# Mutating an antibody Fv against a Marinobacter plasmid stabilization system protein

The target is a plasmid stabilization system protein from Marinobacter.

Target sequence: MHPLWKVEFSQKASSDFDDIILHTAENFGQHQAERYSRLIANCIKELSEYGPLHPLARNRPELIACAQSMRIQRQGQRAKHIVFFTAVTAPTTQKILILRLLHESMDFGEHL

Starting Fv, numbered sequentially along each chain: VH: EVTLKESGPALVKPTQTLTLTCTFSGFSLSFGVLSVGWIRQPPGKALEWLANIRFELIESYNPSLKNRLTISKDTSKNQVVLTMTNMDPVDTATYYCARVRKQGFDVWGQGTMVTVSS VL: DIQMTQSPSSLSASVGDRVTITCLASEDIDNTVAWYQQKPGKAPKLLIYAATKLASGVPSRFSGSGSGTDYTLTISSLQPEDFATYYCQQSHNQLHTFGGGTKVEIK

Here is the predicted structure of the unmutated complex.
């Protein structure tokens, strides 16, 4: 098995991830932070395999043209964070750029 | 507290492949899920970024060196591995691994000196 | 590629002096700038991230400023332990570029 899409993180998305995991560790303990990080990593791996046609991906043109979102979840159980991304297709490459990882309570337009 | 330690050969012949390992300890969470990178410094010269990795999948490379570099992460061993092909005397440098958090390399290993000569 | 032009390449200063080091980016990098201190034989130490934010354990005499393409590290009152080489670094596009370094020496 190999991924069909190369996934890249923006600098802001990398910061978002770090902040989420640090906050989780501080408030819910190291073990919960480890589990949540693996959940997020698994969702990113699914994006690398399915690309913009992932079943959970939703188009978000009202936020940014060509942007999509995907909620973090496992076996139907929803987590609090949403991945925002764009897909870029060139003749020889397929890339997903992760724009942000935002908490569901945030104003997405203000942070994108 | 997180610590990082570089390991690998001190001497490499031209054209050979360099393999460096960064081993981390302290706690696995911050290291295993956060970005780790490699930076080198030739004697008396500036720092040069080489590569970063997150999630065993998300890799970025210095564009001027990307055809020579491979970075990989083995979370089960708490290790990040850098491979650099076709070594040349100009690649003689101290090689550092470092943790990336937020927008900086916030924890560095002590570095390992690699000399490339016949 | 985003280039970082750091100046000066070296400077001499006395304890108590105000020291200013600048980096110019080849394009707007939206404050994704970090500053590092490195003493001979040692690994670099993070001082400033996100252009202005002080890293944990770093004395308040260090500050970062700037925006767009122009960024500055300031040491408000130089101490004996601050004689070192300083580097800026950008990370705007998931790539990282270091400046050429500034050696701060005893006058």
């Amino acid at each position: 098995m190999h991924p069909l899409w190369k996934v890249e993180f923006s600098q802001k998305a990398s910061s978002d991830f770090d902040d989420i995991i640090l906050h989780t560790a501080e408030n819910f303990g190291q073990h919960q932070a480890e589990r949540y990080s693996r959940l997020i990593a698994n969702c990113i791996k699914e994006l690398s395999e399915y690309g913009p046609l992932h079943p959970l991906a939703r188009n978000r043109p009202e936020l940014i043209a060509c942007a999509q979102s995907m909620r973090i979840q496992r076996q139907g159980q929803r987590a609090k964070h949403i991945v925002f991304f764009t897909a870029v297709t060139a003749p020889t490459t397929q890339k997903i750029l992760i724009l942000r990882l935002l908490h569901e309570s945030m104003d997405f337009g203000e942070h994108l | 507290e997180v610590t990082l330690k570089e390991s690998g050969p001190a001497l490499v012949k031209p054209t050979q492949t360099l393999t460096l390992t960064c081993t981390f300890s302290g706690f696995s969470l911050s290291f295993g899920v956060l970005s780790v990178g490699w930076i080198r410094q030739p004697p008396g010269k500036a720092l040069e970024w080489l590569a970063n990795i997150r999630f065993e999948l998300i890799e970025s490379y210095n564009p001027s060196l990307k055809n020579r570099l491979t970075i990989s992460k083995d979370t089960s061993k708490n290790q990040v591995v850098l491979t650099m092909t076709n070594m040349d005397p100009v690649d003689t440098a101290t090689y550092y691994c470092a943790r990336v958090r937020k927008q900086g390399f916030d924890v560095w290993g002590q570095g390992t000196m690699v000399t490339v000569s016949s | 590629d985003i280039q970082m032009t750091q100046s000066p390449s070296s400077l001499s200063a006395s304890v108590g002096d105000r020291v200013t080091i600048t980096c110019l980016a080849s394009e707007d990098i939206d404050n994704t700038v970090a500053w590092y201190q490195q003493k001979p034989g040692k690994a670099p130490k993070l001082l400033i991230y996100a252009a202005t934010k002080l890293a944990s354990g770093v004395p308040s005499r260090f500050s970062g400023s700037g925006s767009g393409t122009d960024y500055t590290l300031t040491i408000s009152s130089l101490q004996p332990e601050d004689f070192a080489t300083y580097y800026c670094q950008q990370s705007h596009n998931q790539l990282h570029t270091f400046g050429g370094g500034t050696k701060v020496e005893i006058k």

All structures and binding outcomes here are computed predictions, not measurements.

## Trial 1: heavy-chain R101Y

How does R101Y affect binding strength?

Result: Predicted binding strength increases. In CDR-H3, Arg101 only grazes target Asp18 and Leu22, whereas Tyr101 rests against both. The ring probably covers this helical surface better than a flexible arginine does. Elsewhere, heavy-chain Phe27 meets target Gln30, and light-chain His92 replaces Ser91 as hydrogen-bond partner to target Gln11. This variant becomes the reference, the design that further mutations build on.

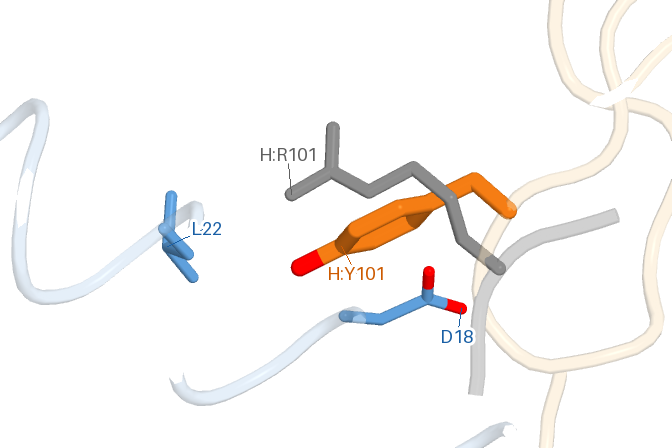
Heavy-chain R101Y, with the old side chain gray, the new one orange, and target Asp18 and Leu22 blue. In every panel, a dashed line is a polar contact in that particular model; only those that persist from model to model count as bonds in the text.

## Trial 2: heavy-chain R54Y

Is R54Y an improvement over the reference?

Result: No, it is predicted to be a large step backward. Arg54, in CDR-H2, lies against target Phe9 and Phe17 and forms a salt bridge with Asp18. Tyrosine cannot supply that charge, a likely reason for the drop, although the variant has no reliable bound structure to inspect.

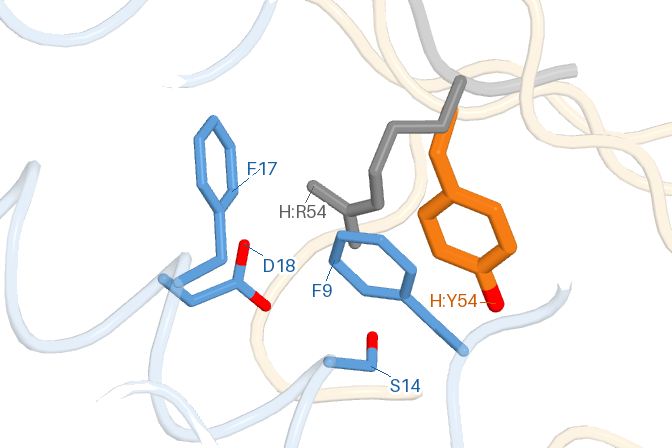
Heavy-chain R54Y with target Phe9, Ser14, Phe17 and Asp18.

## Trial 3: heavy-chain F55L

Does F55L make the binder less sticky?

Result: No, it is predicted to be about equally sticky. Leucine at this CDR-H2 position touches target Phe9, Phe17 and Ala41, just as phenylalanine does. The patch seems content with a hydrophobic partner, aromatic or not. The reference keeps Phe55.

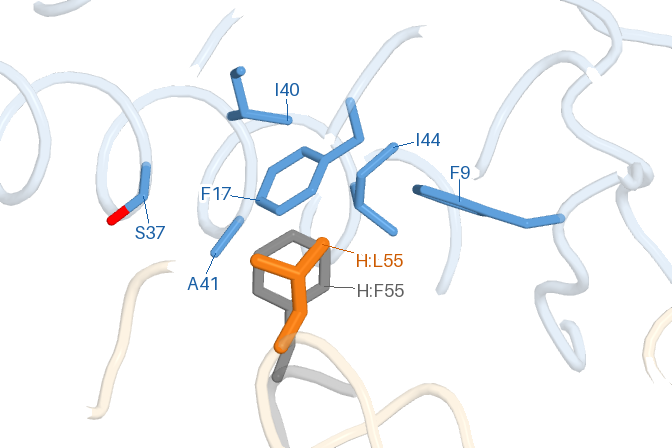
Heavy-chain F55L among target residues including Phe9, Phe17 and Ala41.

## Trial 4: heavy-chain R54F

Would R54F tighten or loosen the grip on the target?

Result: It greatly loosens the predicted grip. Phenylalanine might seem a good neighbor for target Phe9 and Phe17, but it has nothing to replace arginine's salt bridge to Asp18. The variant cannot be placed on the target with confidence.

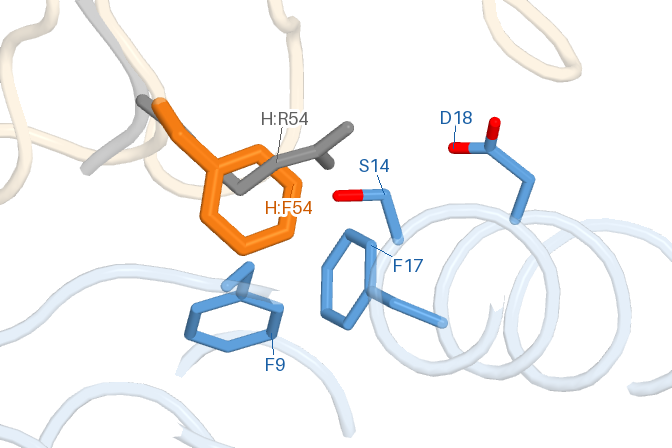
Heavy-chain R54F with target Phe9, Ser14, Phe17 and Asp18.

## Trial 5: heavy-chain L29W

What does L29W do to affinity?

Result: It has no discernible effect on predicted affinity. Leu29, in CDR-H1, leans on target Gln30, and the larger tryptophan also reaches Ala33. That extra surface apparently adds little, and Leu29 stays.

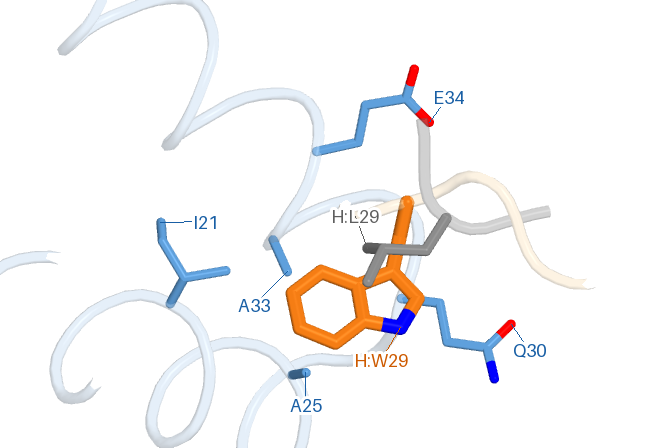
Heavy-chain L29W near target Ile21, Ala25, Gln30, Ala33 and Glu34.

## Trial 6: light-chain Q94F

What is the impact of Q94F on binding strength?

Result: Predicted binding strength falls sharply. Gln94, in CDR-L3, hydrogen-bonds to target Ser14. A phenylalanine side chain cannot make that bond, and its rigid ring may be too bulky here. With no dependable pose for the variant, crowding remains a guess.

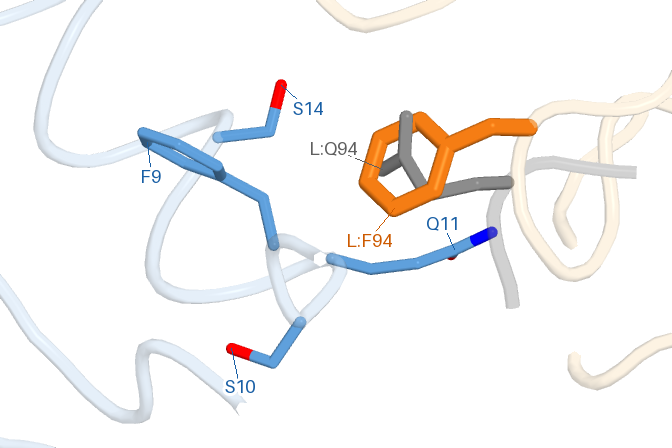
Light-chain Q94F with target Phe9, Ser10, Gln11 and Ser14.

## Trial 7: heavy-chain S28Y

Does S28Y improve on the reference?

Result: No, predicted binding is on par. Ser28, in CDR-H1, hydrogen-bonds to target Gln30. Tyr28 makes a backbone hydrogen bond to the same residue and lies against it, but heavy-chain Phe27 loses its own contact there. The exchange looks even, and Ser28 stays.

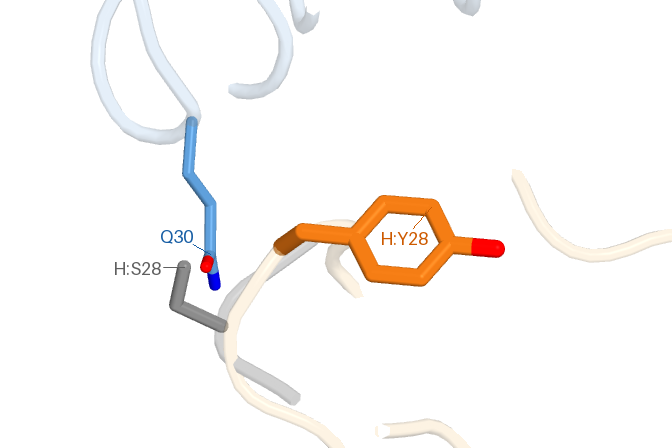
Heavy-chain S28Y beside target Gln30, with the old binder laid onto the new pose.

## Trial 8: heavy-chain L29Q + S30K

With L29Q + S30K, does the binder become less sticky?

Result: Yes, it is predicted to be less sticky. In the reference CDR-H1, Leu29 contacts target Gln30 while Ser30 just brushes Glu34. Lysine could in principle pair with that glutamate, but no trustworthy pose emerges to show it. Losing the hydrophobic leucine may matter, though the two mutations cannot be separated.

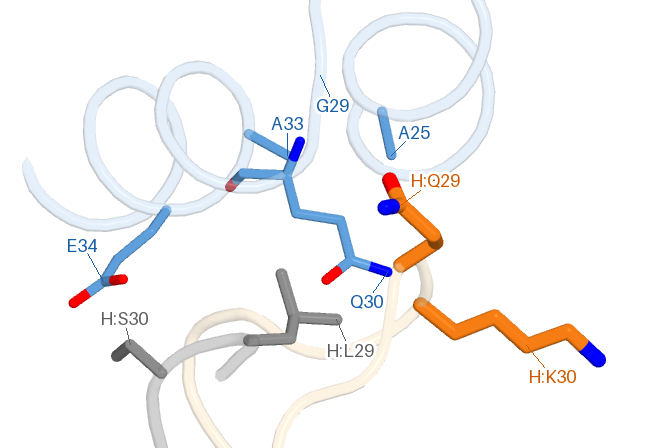
Heavy-chain L29Q + S30K laid onto the earlier design's pose, near target Gln30, Ala33 and Glu34.

## Trial 9: heavy-chain R54N + light-chain D30N

Would R54N + D30N tighten or loosen the grip?

Result: The modelled grip is far looser. Asparagine is short and neutral, so it cannot reproduce the salt bridge from heavy-chain Arg54 to target Asp18. Light-chain Asp30, in CDR-L1, only skims target Gln11 in the reference. The variant's placement is uncertain, and while the earlier Arg54 trials cast suspicion on R54N, D30N may contribute.

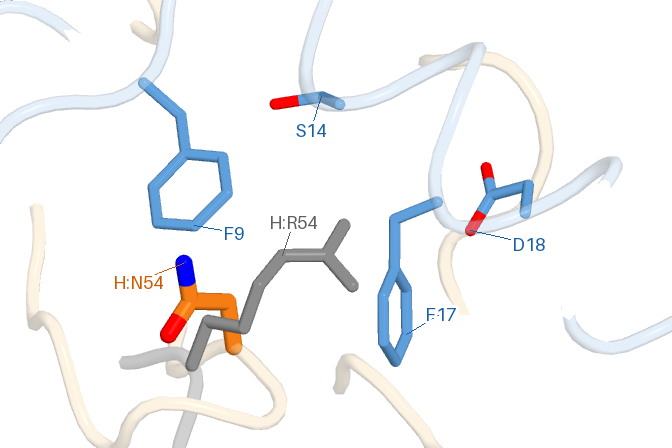
Heavy-chain R54N with target Phe9, Ser14, Phe17 and Asp18.

## Trial 10: heavy-chain K102T

How does K102T affect affinity?

Result: Predicted affinity is essentially unchanged. Lys102, in CDR-H3, forms a salt bridge with target Asp19, a hydrogen bond to Ser15 and a backbone hydrogen bond to Asp18. Thr102 holds no lasting contact at all.

Other contacts shuffle, and gains in CDR-H1 may compensate: heavy-chain Phe31 meets target Ile21, and the backbone of heavy-chain Gly32 bonds to target Ser37. A well-connected residue can evidently be replaceable. The reference keeps Lys102.

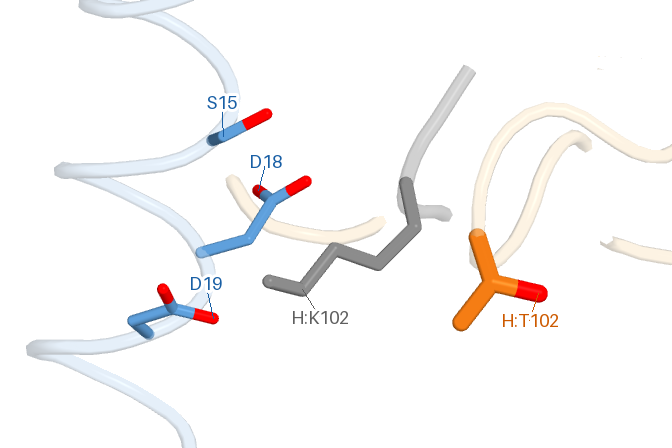
Heavy-chain K102T with target Ser15, Asp18 and Asp19.

## Trial 11: heavy-chain I58K

What does I58K do to binding strength?

Result: Computed binding strength drops steeply. Ile58, in CDR-H2, sits against Val7 and Phe9 on a target strand. The lysine variant yields no reliable pose, plausibly because burying a charge against these nonpolar residues is costly.

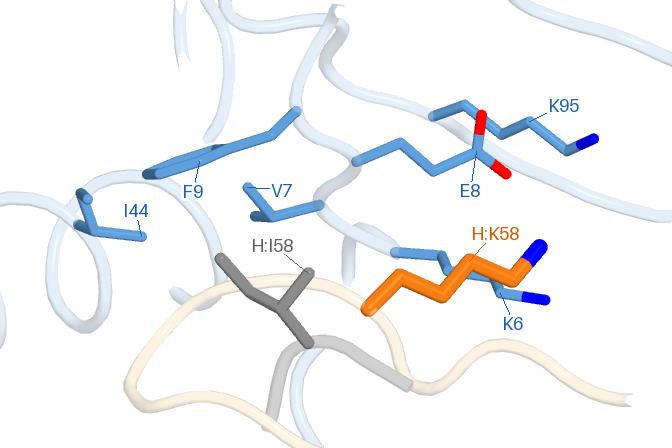
Heavy-chain I58K laid onto the earlier design's pose, near target residues including Lys6, Val7 and Phe9.

## Trial 12: light-chain D30R

Is D30R an improvement over the reference?

Result: No, it is a predicted step backward. Asp30 has only a glancing contact with target Gln11, and Arg30 finds no stable partner. Several heavy-chain contacts also vanish, including that of Tyr101 with target Asp18. In the starting design Asp30 forms a salt bridge with target Lys12, so charge repulsion is one possible explanation.

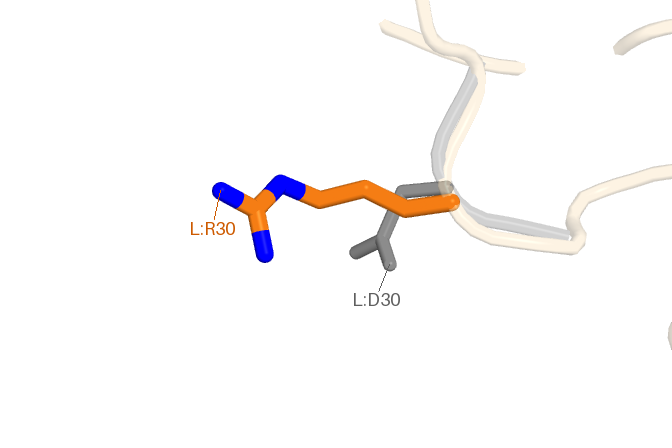
Light-chain D30R, with the old binder laid onto the new pose and no target residue close enough to draw.

## Trial 13: heavy-chain R54T

Does R54T leave the binder less sticky?

Result: Yes, it is predicted to be much less sticky. No convincing bound arrangement appears. Threonine is probably too short to cover target Phe9 and Phe17 as arginine does, and like tyrosine, phenylalanine and asparagine, it offers target Asp18 no positive charge.

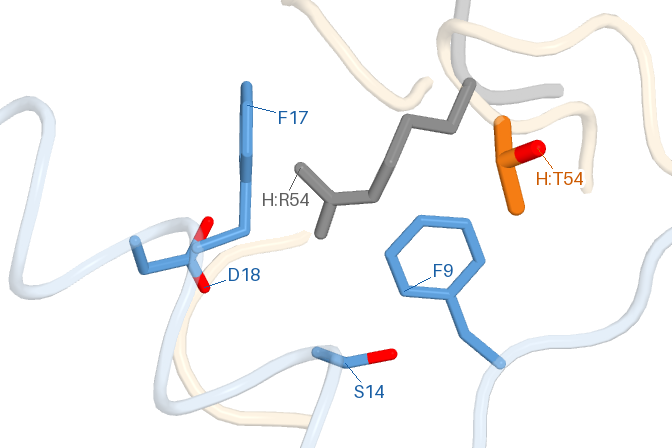
Heavy-chain R54T with target Phe9, Ser14, Phe17 and Asp18.

## Trial 14: heavy-chain L57F + E59I

Would L57F + E59I tighten or loosen the grip?

Result: The pair tightens the predicted grip. In CDR-H2, Leu57 touches target Val7 and Lys45, while Phe57 settles against Ile44 and Lys45 on a target helix. Glu59 has no consistent contact, and Ile59 only brushes target Lys6. Heavy-chain Arg54 also gains a hydrogen bond to target Ser14.

The ring may fit the helix better, and isoleucine may steady the local backbone, but neither mutation is tested alone. Both join R101Y in the new reference.

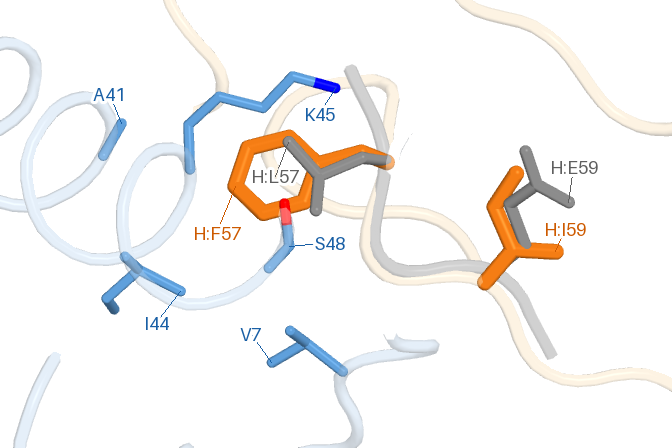
Heavy-chain L57F + E59I with target Val7, Ala41, Ile44, Lys45 and Ser48.

## Trial 15: heavy-chain R54Y + F57I

What is the effect of R54Y + F57I on affinity?

Result: Predicted affinity decreases greatly. Tyr54 keeps none of arginine's contacts with target Phe9, Ser14, Phe17 and Asp18. Ile57 still reaches target Lys45 but loses Ile44. R54Y alone is very damaging in trial 2, so it could explain the drop, leaving the cost of F57I unknown.

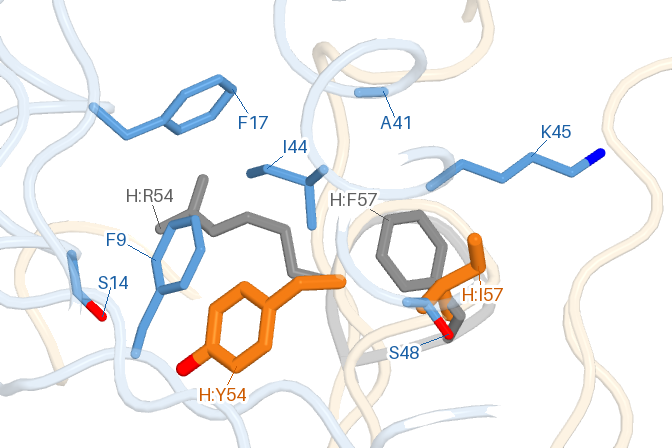
Heavy-chain R54Y + F57I among target residues including Phe9, Phe17, Ile44 and Lys45.

## Trial 16: heavy-chain F57Q + light-chain Q94Y

How does F57Q + Q94Y affect binding strength?

Result: Predicted binding is much weaker. Heavy-chain Gln57 retains target Lys45 but gives up Ile44. Light-chain Tyr94 contacts target Glu8, whereas Gln94 in this reference rests on Ser10 and Leu97. The hydrogen bond from heavy-chain Arg54 to target Ser14 also disappears. Either mutation could be responsible, though the outcome echoes Q94F.

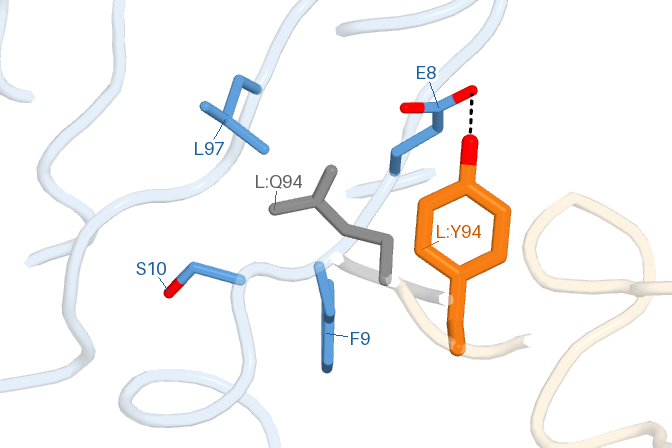
Light-chain Q94Y with target Glu8, Phe9, Ser10 and Leu97.

## Trial 17: light-chain S91T

Does S91T improve on the reference?

Result: No, the two are level in predicted binding. Threonine's extra methyl group at this CDR-L3 position turns a faint touch on target Gln11 into fuller contact. Meanwhile light-chain Gln94 leaves target Leu97, perhaps cancelling any gain. Ser91 stays.

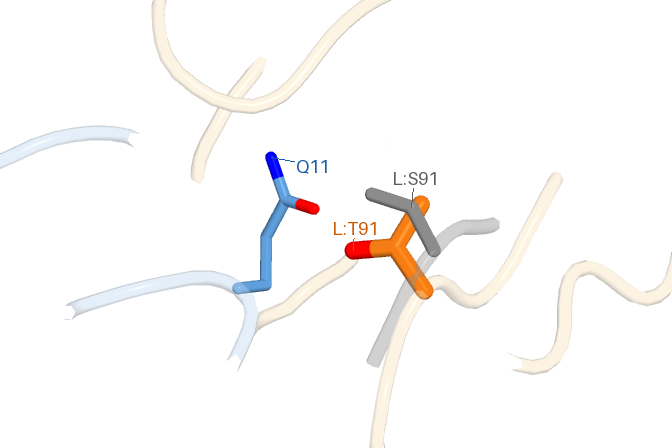
Light-chain S91T beside target Gln11.

## Trial 18: light-chain Q94V

With Q94V, does the binder become less sticky?

Result: No, it is predicted to become stickier. Val94 trades glutamine's contacts with target Ser10 and Leu97 for one with Glu8. Tyr94 reaches Glu8 too, so the more telling changes may lie elsewhere. Backbone-to-backbone hydrogen bonds now link light-chain Asn93 to target Gln11 and heavy-chain Ile59 to target Val7, and heavy-chain Arg54 bonds to the backbone of target Ser14.

Compact valine may let the backbones approach in a way that aromatic rings do not. Q94V is kept.

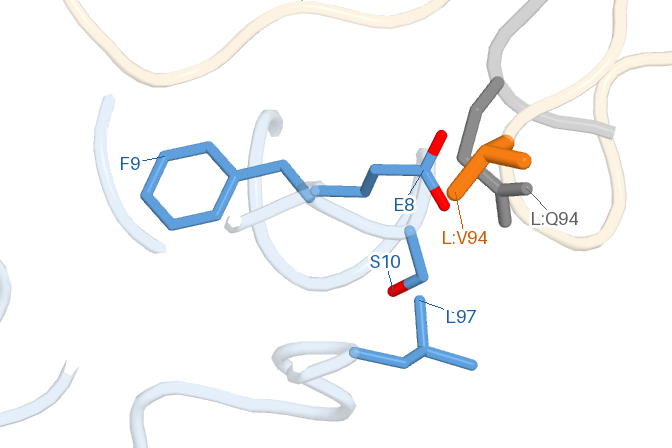
Light-chain Q94V with target Glu8, Phe9, Ser10 and Leu97.

## The final design

The best design combines heavy-chain L57F + E59I + R101Y with light-chain Q94V. It is predicted to bind far better than the starting Fv, and its interface is modelled with confidence.

Final sequence: VH: EVTLKESGPALVKPTQTLTLTCTFSGFSLSFGVLSVGWIRQPPGKALEWLANIRFEFIISYNPSLKNRLTISKDTSKNQVVLTMTNMDPVDTATYYCARVYKQGFDVWGQGTMVTVSS VL: DIQMTQSPSSLSASVGDRVTITCLASEDIDNTVAWYQQKPGKAPKLLIYAATKLASGVPSRFSGSGSGTDYTLTISSLQPEDFATYYCQQSHNVLHTFGGGTKVEIK

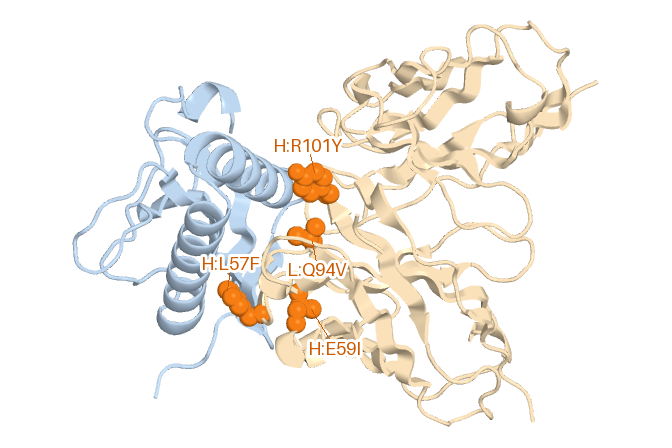
The final complex, with the target pale blue, the binder pale orange and side chains that differ from the start as orange spheres.

## What this target wants from a binder

The predictions favor an interface anchored by CDR-H2. Heavy-chain Arg54 appears central, combining a long side chain against target Phe9 and Phe17 with a positive charge for Asp18. Around it, hydrophobic heavy-chain residues do well: phenylalanine or leucine at 55, Ile58 against the target strand, and Phe57 together with Ile59.

Beyond that loop, the predictions favor tyrosine at heavy-chain 101, against target Asp18, and compact valine at light-chain 94, beside target Glu8. Aspartate suits light-chain 30, where it pairs with target Lys12 in the final design. Heavy-chain 28, 29 and 102 and light-chain 91 each tolerate the single mutation tried, without predicted gain.

The changes to avoid are replacing heavy-chain Arg54, putting lysine at heavy-chain 58 or arginine at light-chain 30, placing an aromatic ring at light-chain 94, and combining heavy-chain L29Q + S30K.